# Varying a minibinder against Myxoma virus M9

A tyrosine stood out on the target site, its ring projecting from a helix beside a patch of valines and leucines with acidic residues at the edges. The target was M9 from Myxoma virus, possibly a single domain of it, and the binder was a helical minibinder of 84 residues. All structures and binding outcomes here were computed, not measured.

Target sequence: MSRTLLRFLEDGAMSDVTVVAGDSTFLGHKVILSLHSDYFYRLFNGDFTSPDTVTLDATDDAVRTVFTYMYAGCDGLNDRTIDDLQSIIVLADYLGITKLVDECVRRIVSKVDVLNCVGVYTFAETYHITDLQRAAKTFLTELLGSKEAFEELSIPRRCGYRVKGNA

Starting binder sequence: DSVPEKIEQIYLEKLAEAREAIRELKEAGVPFDRETKKEVAATNFRKLFRAWMEYLDENGIDEAEVFGLRLMFLQRLLNEIKAA

In the starting model, the binder's helix 2 laid Arg34, Lys37, Lys38 and Ala41 along the target loop from Asp113 to Leu115, while its Phe45 and Phe49 met target Leu143 and Leu144. From helix 3, Phe67, Leu71, Gln75 and Leu78 together covered target Val118 and Tyr121. Each step made one mutation in the incumbent, the best design up to that point.

## 1. Val30 to Asp

The Val30 to Asp variant showed greatly reduced predicted binding to the target. Val30 sat in a binder loop and had no steady contact with M9, and the aspartate variant could not be placed on the target with confidence. No lost contact explained the drop. A charge in place of a small hydrophobic side chain may have disturbed the loop or been costly to bring near the target. The starting design remained the incumbent.

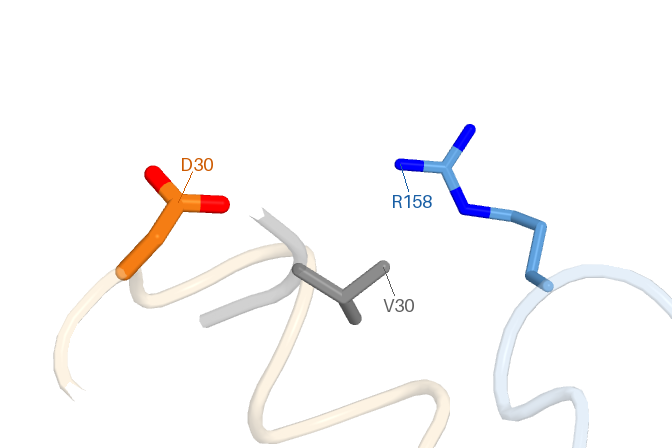
Val30 to Asp laid onto the earlier pose, with the old side chain in gray, the new one in orange and target Arg158 in blue. The close-ups each come from a single predicted structure, whose polar contacts are dashed; only those that persist from model to model count as bonds in the text.

## 2. Ala21 to Phe

Introducing Ala21 to Phe gave an improvement in predicted binding. The alanine, on binder helix 1, had made no lasting contact, whereas the phenylalanine rested against target Leu153 in a shifted pose. The larger ring probably reached hydrophobic surface that a methyl group could not, drawing helix 1 into the interface. Phe21 was carried forward.

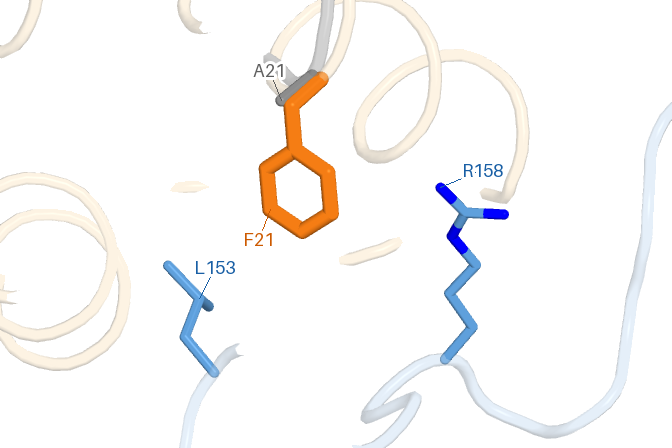
Ala21 to Phe near target Leu153 and Arg158, with the old binder laid onto the new pose.

## 3. Glu27 to Val

Our model estimated that Glu27 to Val did not appreciably change binding. Neither side chain at this helix 1 position engaged the target consistently, although the pose moved. With no surface to cover, the added hydrophobicity apparently had little to offer, and the incumbent kept Glu27.

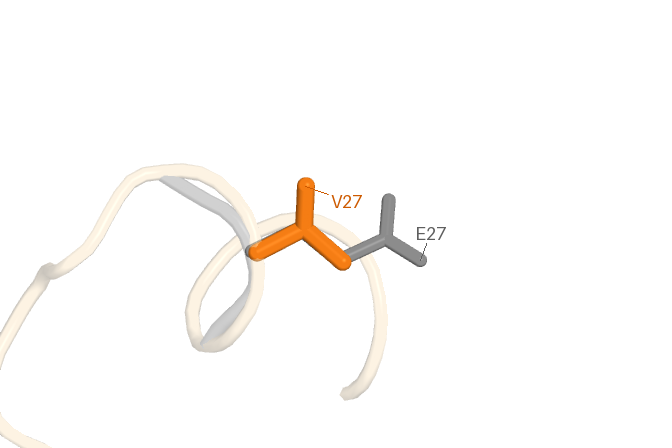
Glu27 to Val with the old binder laid onto the new pose and no target residue close enough to draw.

## 4. Arg34 to Glu

With Arg34 to Glu in place, the binder roughly matched the incumbent in predicted binding. On helix 2, Arg34 had formed a salt bridge with target Asp113 and leaned on target Leu115; the glutamate only grazed Leu115. Reversing a charge beside an aspartate would usually be costly, but the pose shifted and binder Lys38 paired with Asp113 instead. That substitute bridge may have offset the loss. The mutation was not kept.

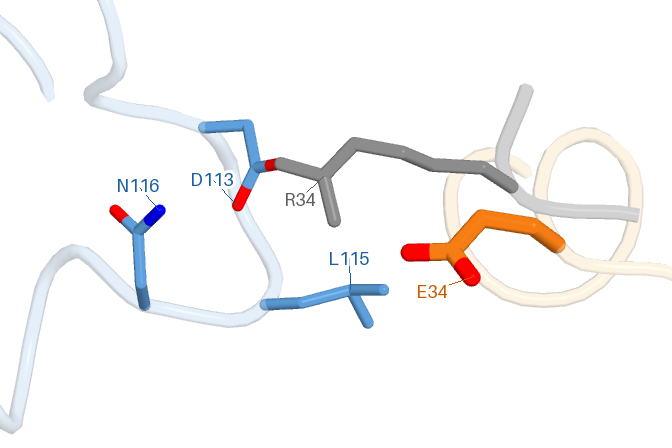
Arg34 to Glu beside target Asp113, Leu115 and Asn116.

## 5. Glu24 to Arg

Grafting Glu24 to Arg onto the incumbent left its modelled grip on the target essentially unchanged. The binder settled differently, but this helix 1 position had no stable target partner with either charge. The long arginine evidently found nothing useful within reach, and Glu24 stayed.

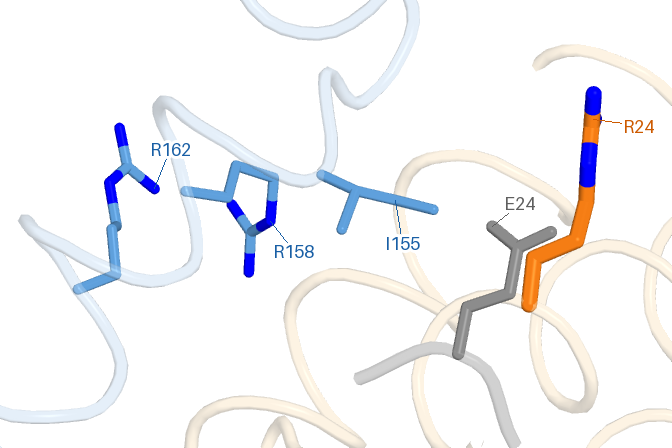
Glu24 to Arg with target Ile155, Arg158 and Arg162.

## 6. Phe49 to Val

Phe49 to Val was likely a setback, according to the prediction. Both residues, on binder helix 2, lay against target Leu144. As the pose adjusted, binder Lys38 gained a salt bridge to target Asp113 and binder Phe45 gained contact with target Leu143, yet these did not rescue the variant. The short, branched valine probably covered the leucine less fully than the broad ring had. Phe49 was retained.

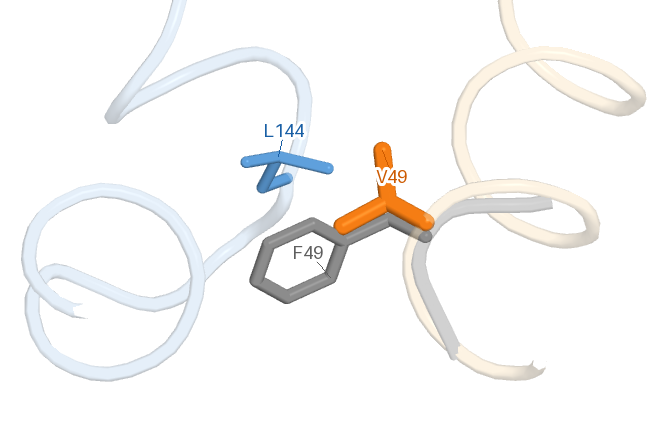
Phe49 to Val at target Leu144, with the old binder laid onto the new pose.

## 7. Gln75 to Leu

The Gln75 to Leu variant showed reduced binding to the target in the model. In the incumbent, Gln75 on helix 3 made a hydrogen bond to the backbone of target Gly119. Leucine, whose side chain cannot form that bond, sat against target Val118 instead. The pose changed, with binder Leu71 losing Val118 and binder Phe45 picking up target Leu143. The glutamine's directional bond may have helped position the helix in a way that hydrophobic contact could not. The mutation was dropped.

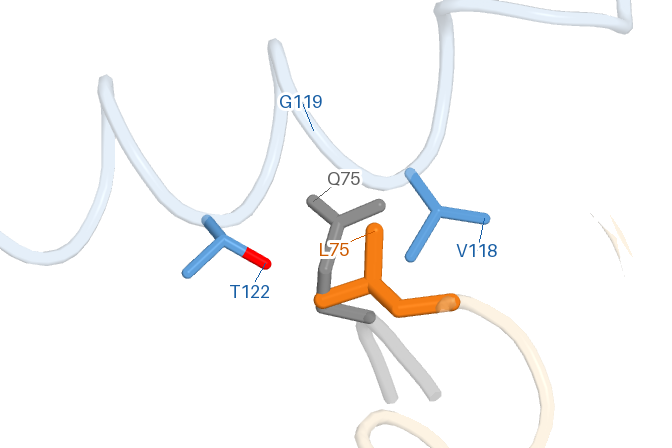
Gln75 to Leu among target Val118, Gly119 and Thr122.

## 8. Phe49 to Lys

Introducing Phe49 to Lys brought a decline in computed binding. The lysine still reached target Leu144, and binder Phe45 again met target Leu143 in an altered pose. A flexible chain with a charged tip was presumably a poor cover for this nonpolar surface. Together with the valine result, this suggested that simply touching Leu144 was insufficient and that the ring's size and shape mattered. The incumbent was unchanged.

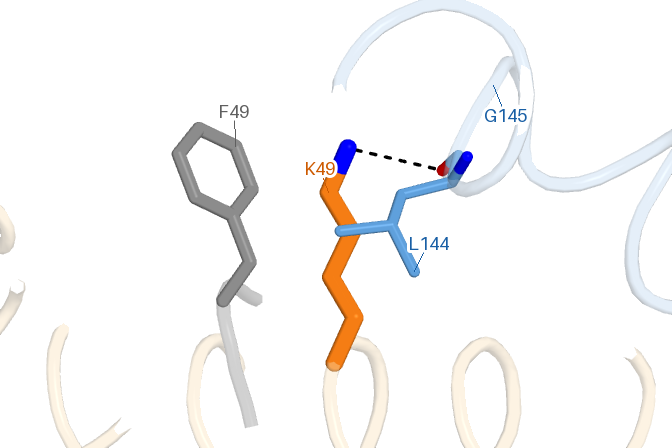
Phe49 to Lys next to target Leu144 and Gly145.

## 9. Glu24 to Asp

Our model estimated that Glu24 to Asp left binding about where it was. The mutation shortened the helix 1 side chain while preserving its charge. The pose moved, but neither acid held on to the target. Like the arginine before it, aspartate pointed to a tolerant position, and it was not adopted.

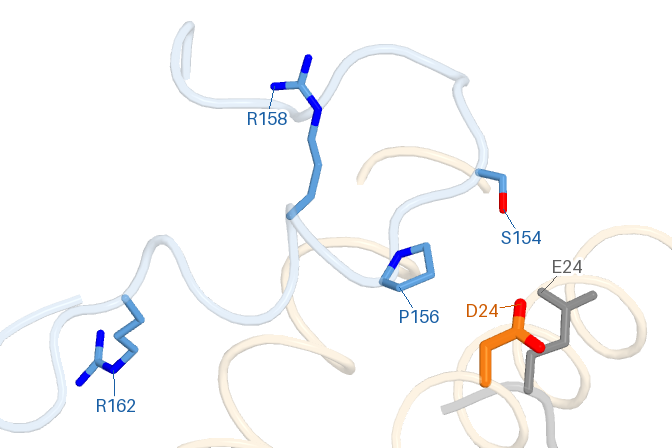
Glu24 to Asp with target Ser154, Pro156, Arg158 and Arg162.

## 10. Glu27 to Ala

With Glu27 to Ala in place, the binder was predicted to perform about as well as the incumbent. Position 27 again lacked a steady partner. Elsewhere, a change of pose brought binder Phe45 against target Leu140 and Leu143, with no clear net benefit. Glutamate, valine and alanine thus seemed interchangeable here, and Glu27 remained.

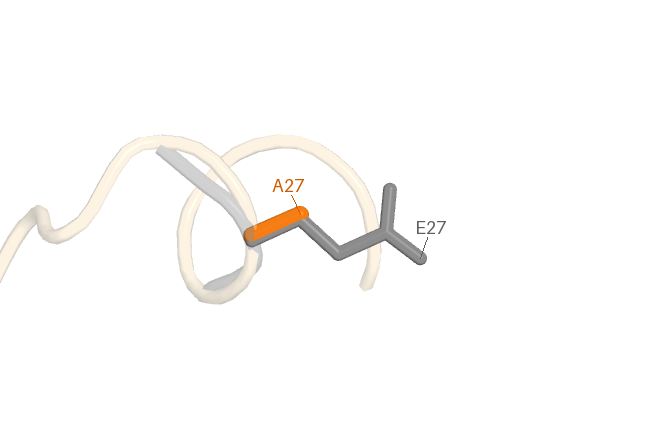
Glu27 to Ala with the old binder laid onto the new pose and no target residue near enough to show.

## 11. Phe21 to Tyr

Grafting Phe21 to Tyr onto the incumbent left its predicted grip much the same. The phenylalanine had contacted target Leu153, while the tyrosine lay on target Val163 in a different pose. Each ring found a hydrophobic partner, suggesting that aromatic bulk on helix 1 mattered more than the exact residue it met. The hydroxyl brought no evident advantage, and Phe21 was kept.

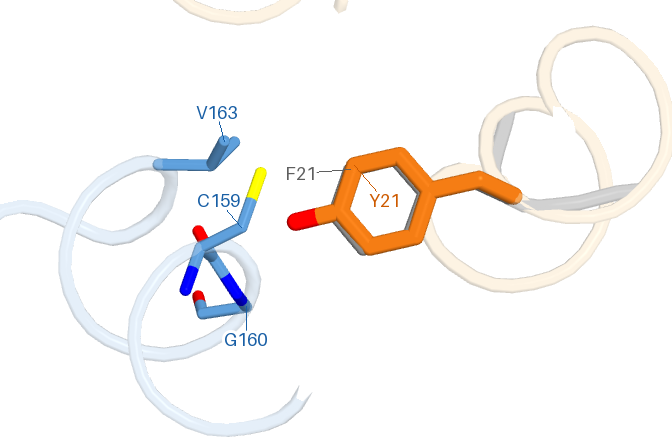
Phe21 to Tyr near target Cys159, Gly160 and Val163, with the old binder laid onto the new pose.

## 12. Leu74 to Met

Leu74 to Met was likely an improvement in binding, as modelled. The leucine on helix 3 had only brushed target Val118, but methionine fitted against both Val118 and target Leu140. Binder Val30 also gained contact with target Tyr161. Longer and unbranched, methionine could probably extend between the two target helices where leucine fell short. Met74 joined Phe21 in the incumbent.

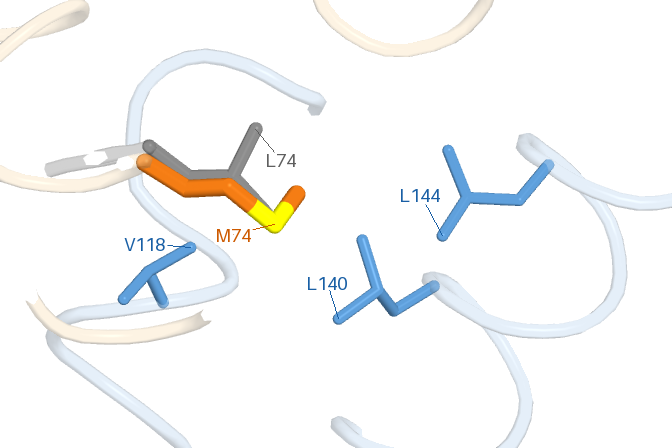
Leu74 to Met with target Val118, Leu140 and Leu144.

## 13. Phe45 to Leu

The Phe45 to Leu variant showed improved predicted binding to the target. In the incumbent, Phe45 on helix 2 had pressed against target Val114 and Val118, whereas leucine only skimmed target Val114, Leu143 and Leu144. The pose shifted, binder Ala28 and Val30 lost target Tyr161, and binder Lys82 lost a hydrogen bond to the backbone of target Leu115.

These contacts did not explain the gain. One possibility was that the smaller side chain let the helices seat more comfortably. Leu45 was carried forward with Phe21 and Met74.

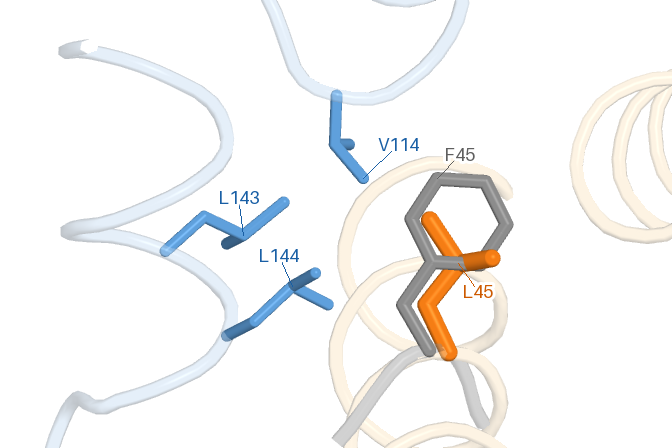
Phe45 to Leu near target Val114, Leu143 and Leu144, with the old binder laid onto the new pose.

## 14. Arg50 to Lys

Introducing Arg50 to Lys produced no real shift in predicted binding. The arginine on helix 2 had no regular target contact. In the new pose, lysine lay against target Phe150, and binder Arg46 met target Ala149. Such contacts from flexible, charged side chains may have buried too little surface to matter. Arg50 stayed.

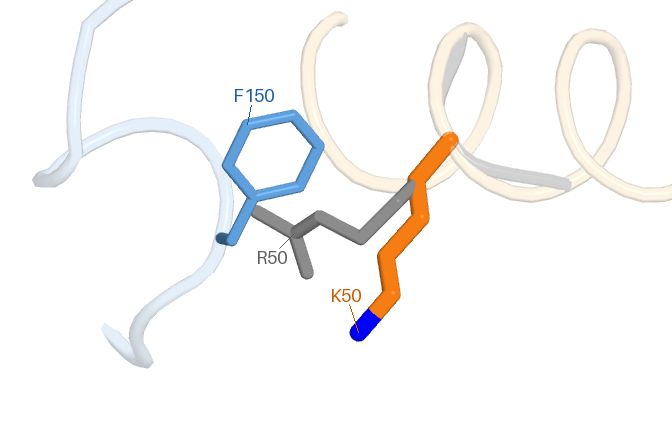
Arg50 to Lys beside target Phe150, with the old binder laid onto the new pose.

## 15. Gly68 to His

Our model estimated that Gly68 to His boosted binding. Glycine on helix 3 had offered the target no side chain. With a shift in pose, histidine rested against target Glu125 and formed a hydrogen bond to it. An imidazole ring can donate such a bond to a carboxylate, which plausibly suited this acidic edge of the site. Replacing glycine may also have steadied the helix. His68 was kept.

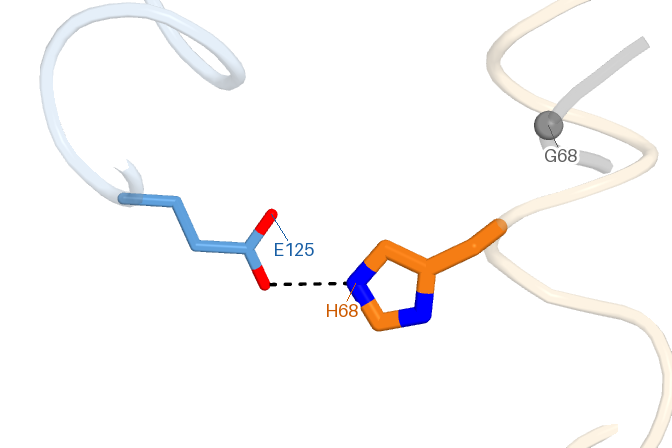
Gly68 to His beside target Glu125.

## The best design

The best design of the series combined Ala21 to Phe, Phe45 to Leu, Gly68 to His and Leu74 to Met. Its predicted binding was far better than that of the start, and its interface was modelled with confidence.

Final binder sequence: DSVPEKIEQIYLEKLAEAREFIRELKEAGVPFDRETKKEVAATNLRKLFRAWMEYLDENGIDEAEVFHLRLMFMQRLLNEIKAA

In this model, binder Phe21 lay against target Ile155, and binder Arg46 made a hydrogen bond to the backbone of target Leu143. Neither Leu45 nor Met74 was among the binder's steady contacts, so the explanations for their benefit remained tentative.

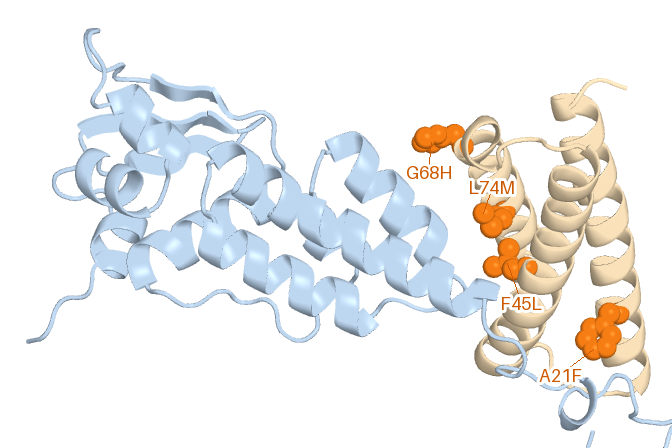
The whole final complex, with the target in pale blue, the binder in pale orange and the side chains that differ from the start as orange spheres.

## What M9 wanted from a binder

The predictions favored hydrophobic cover at the centre of the site: binder Phe67 and Leu71 on target Tyr121, Leu78 on target Leu115 and Val118, and Ala41 on target Val114, although these positions were never varied. Among the binder positions tested, they favored phenylalanine at 49 against target Leu144, an aromatic ring at 21, methionine over leucine at 74, and leucine over the bulkier phenylalanine at 45.

Around that centre, the models favored polar partners, with binder Gln75 bonding to the backbone of target Gly119 and His68 to target Glu125. The binder's Arg34 and Lys38 paired with target Asp113, where Lys38 seemed able to compensate for losing the arginine, and both joined Lys37 and Lys82 against target Leu115.

The mutations tried at binder positions 24, 27 and 50 made little computed difference. The changes the predictions argued against were valine or lysine at 49, leucine in place of the hydrogen-bonding glutamine at 75 and, most strongly, aspartate at loop position 30.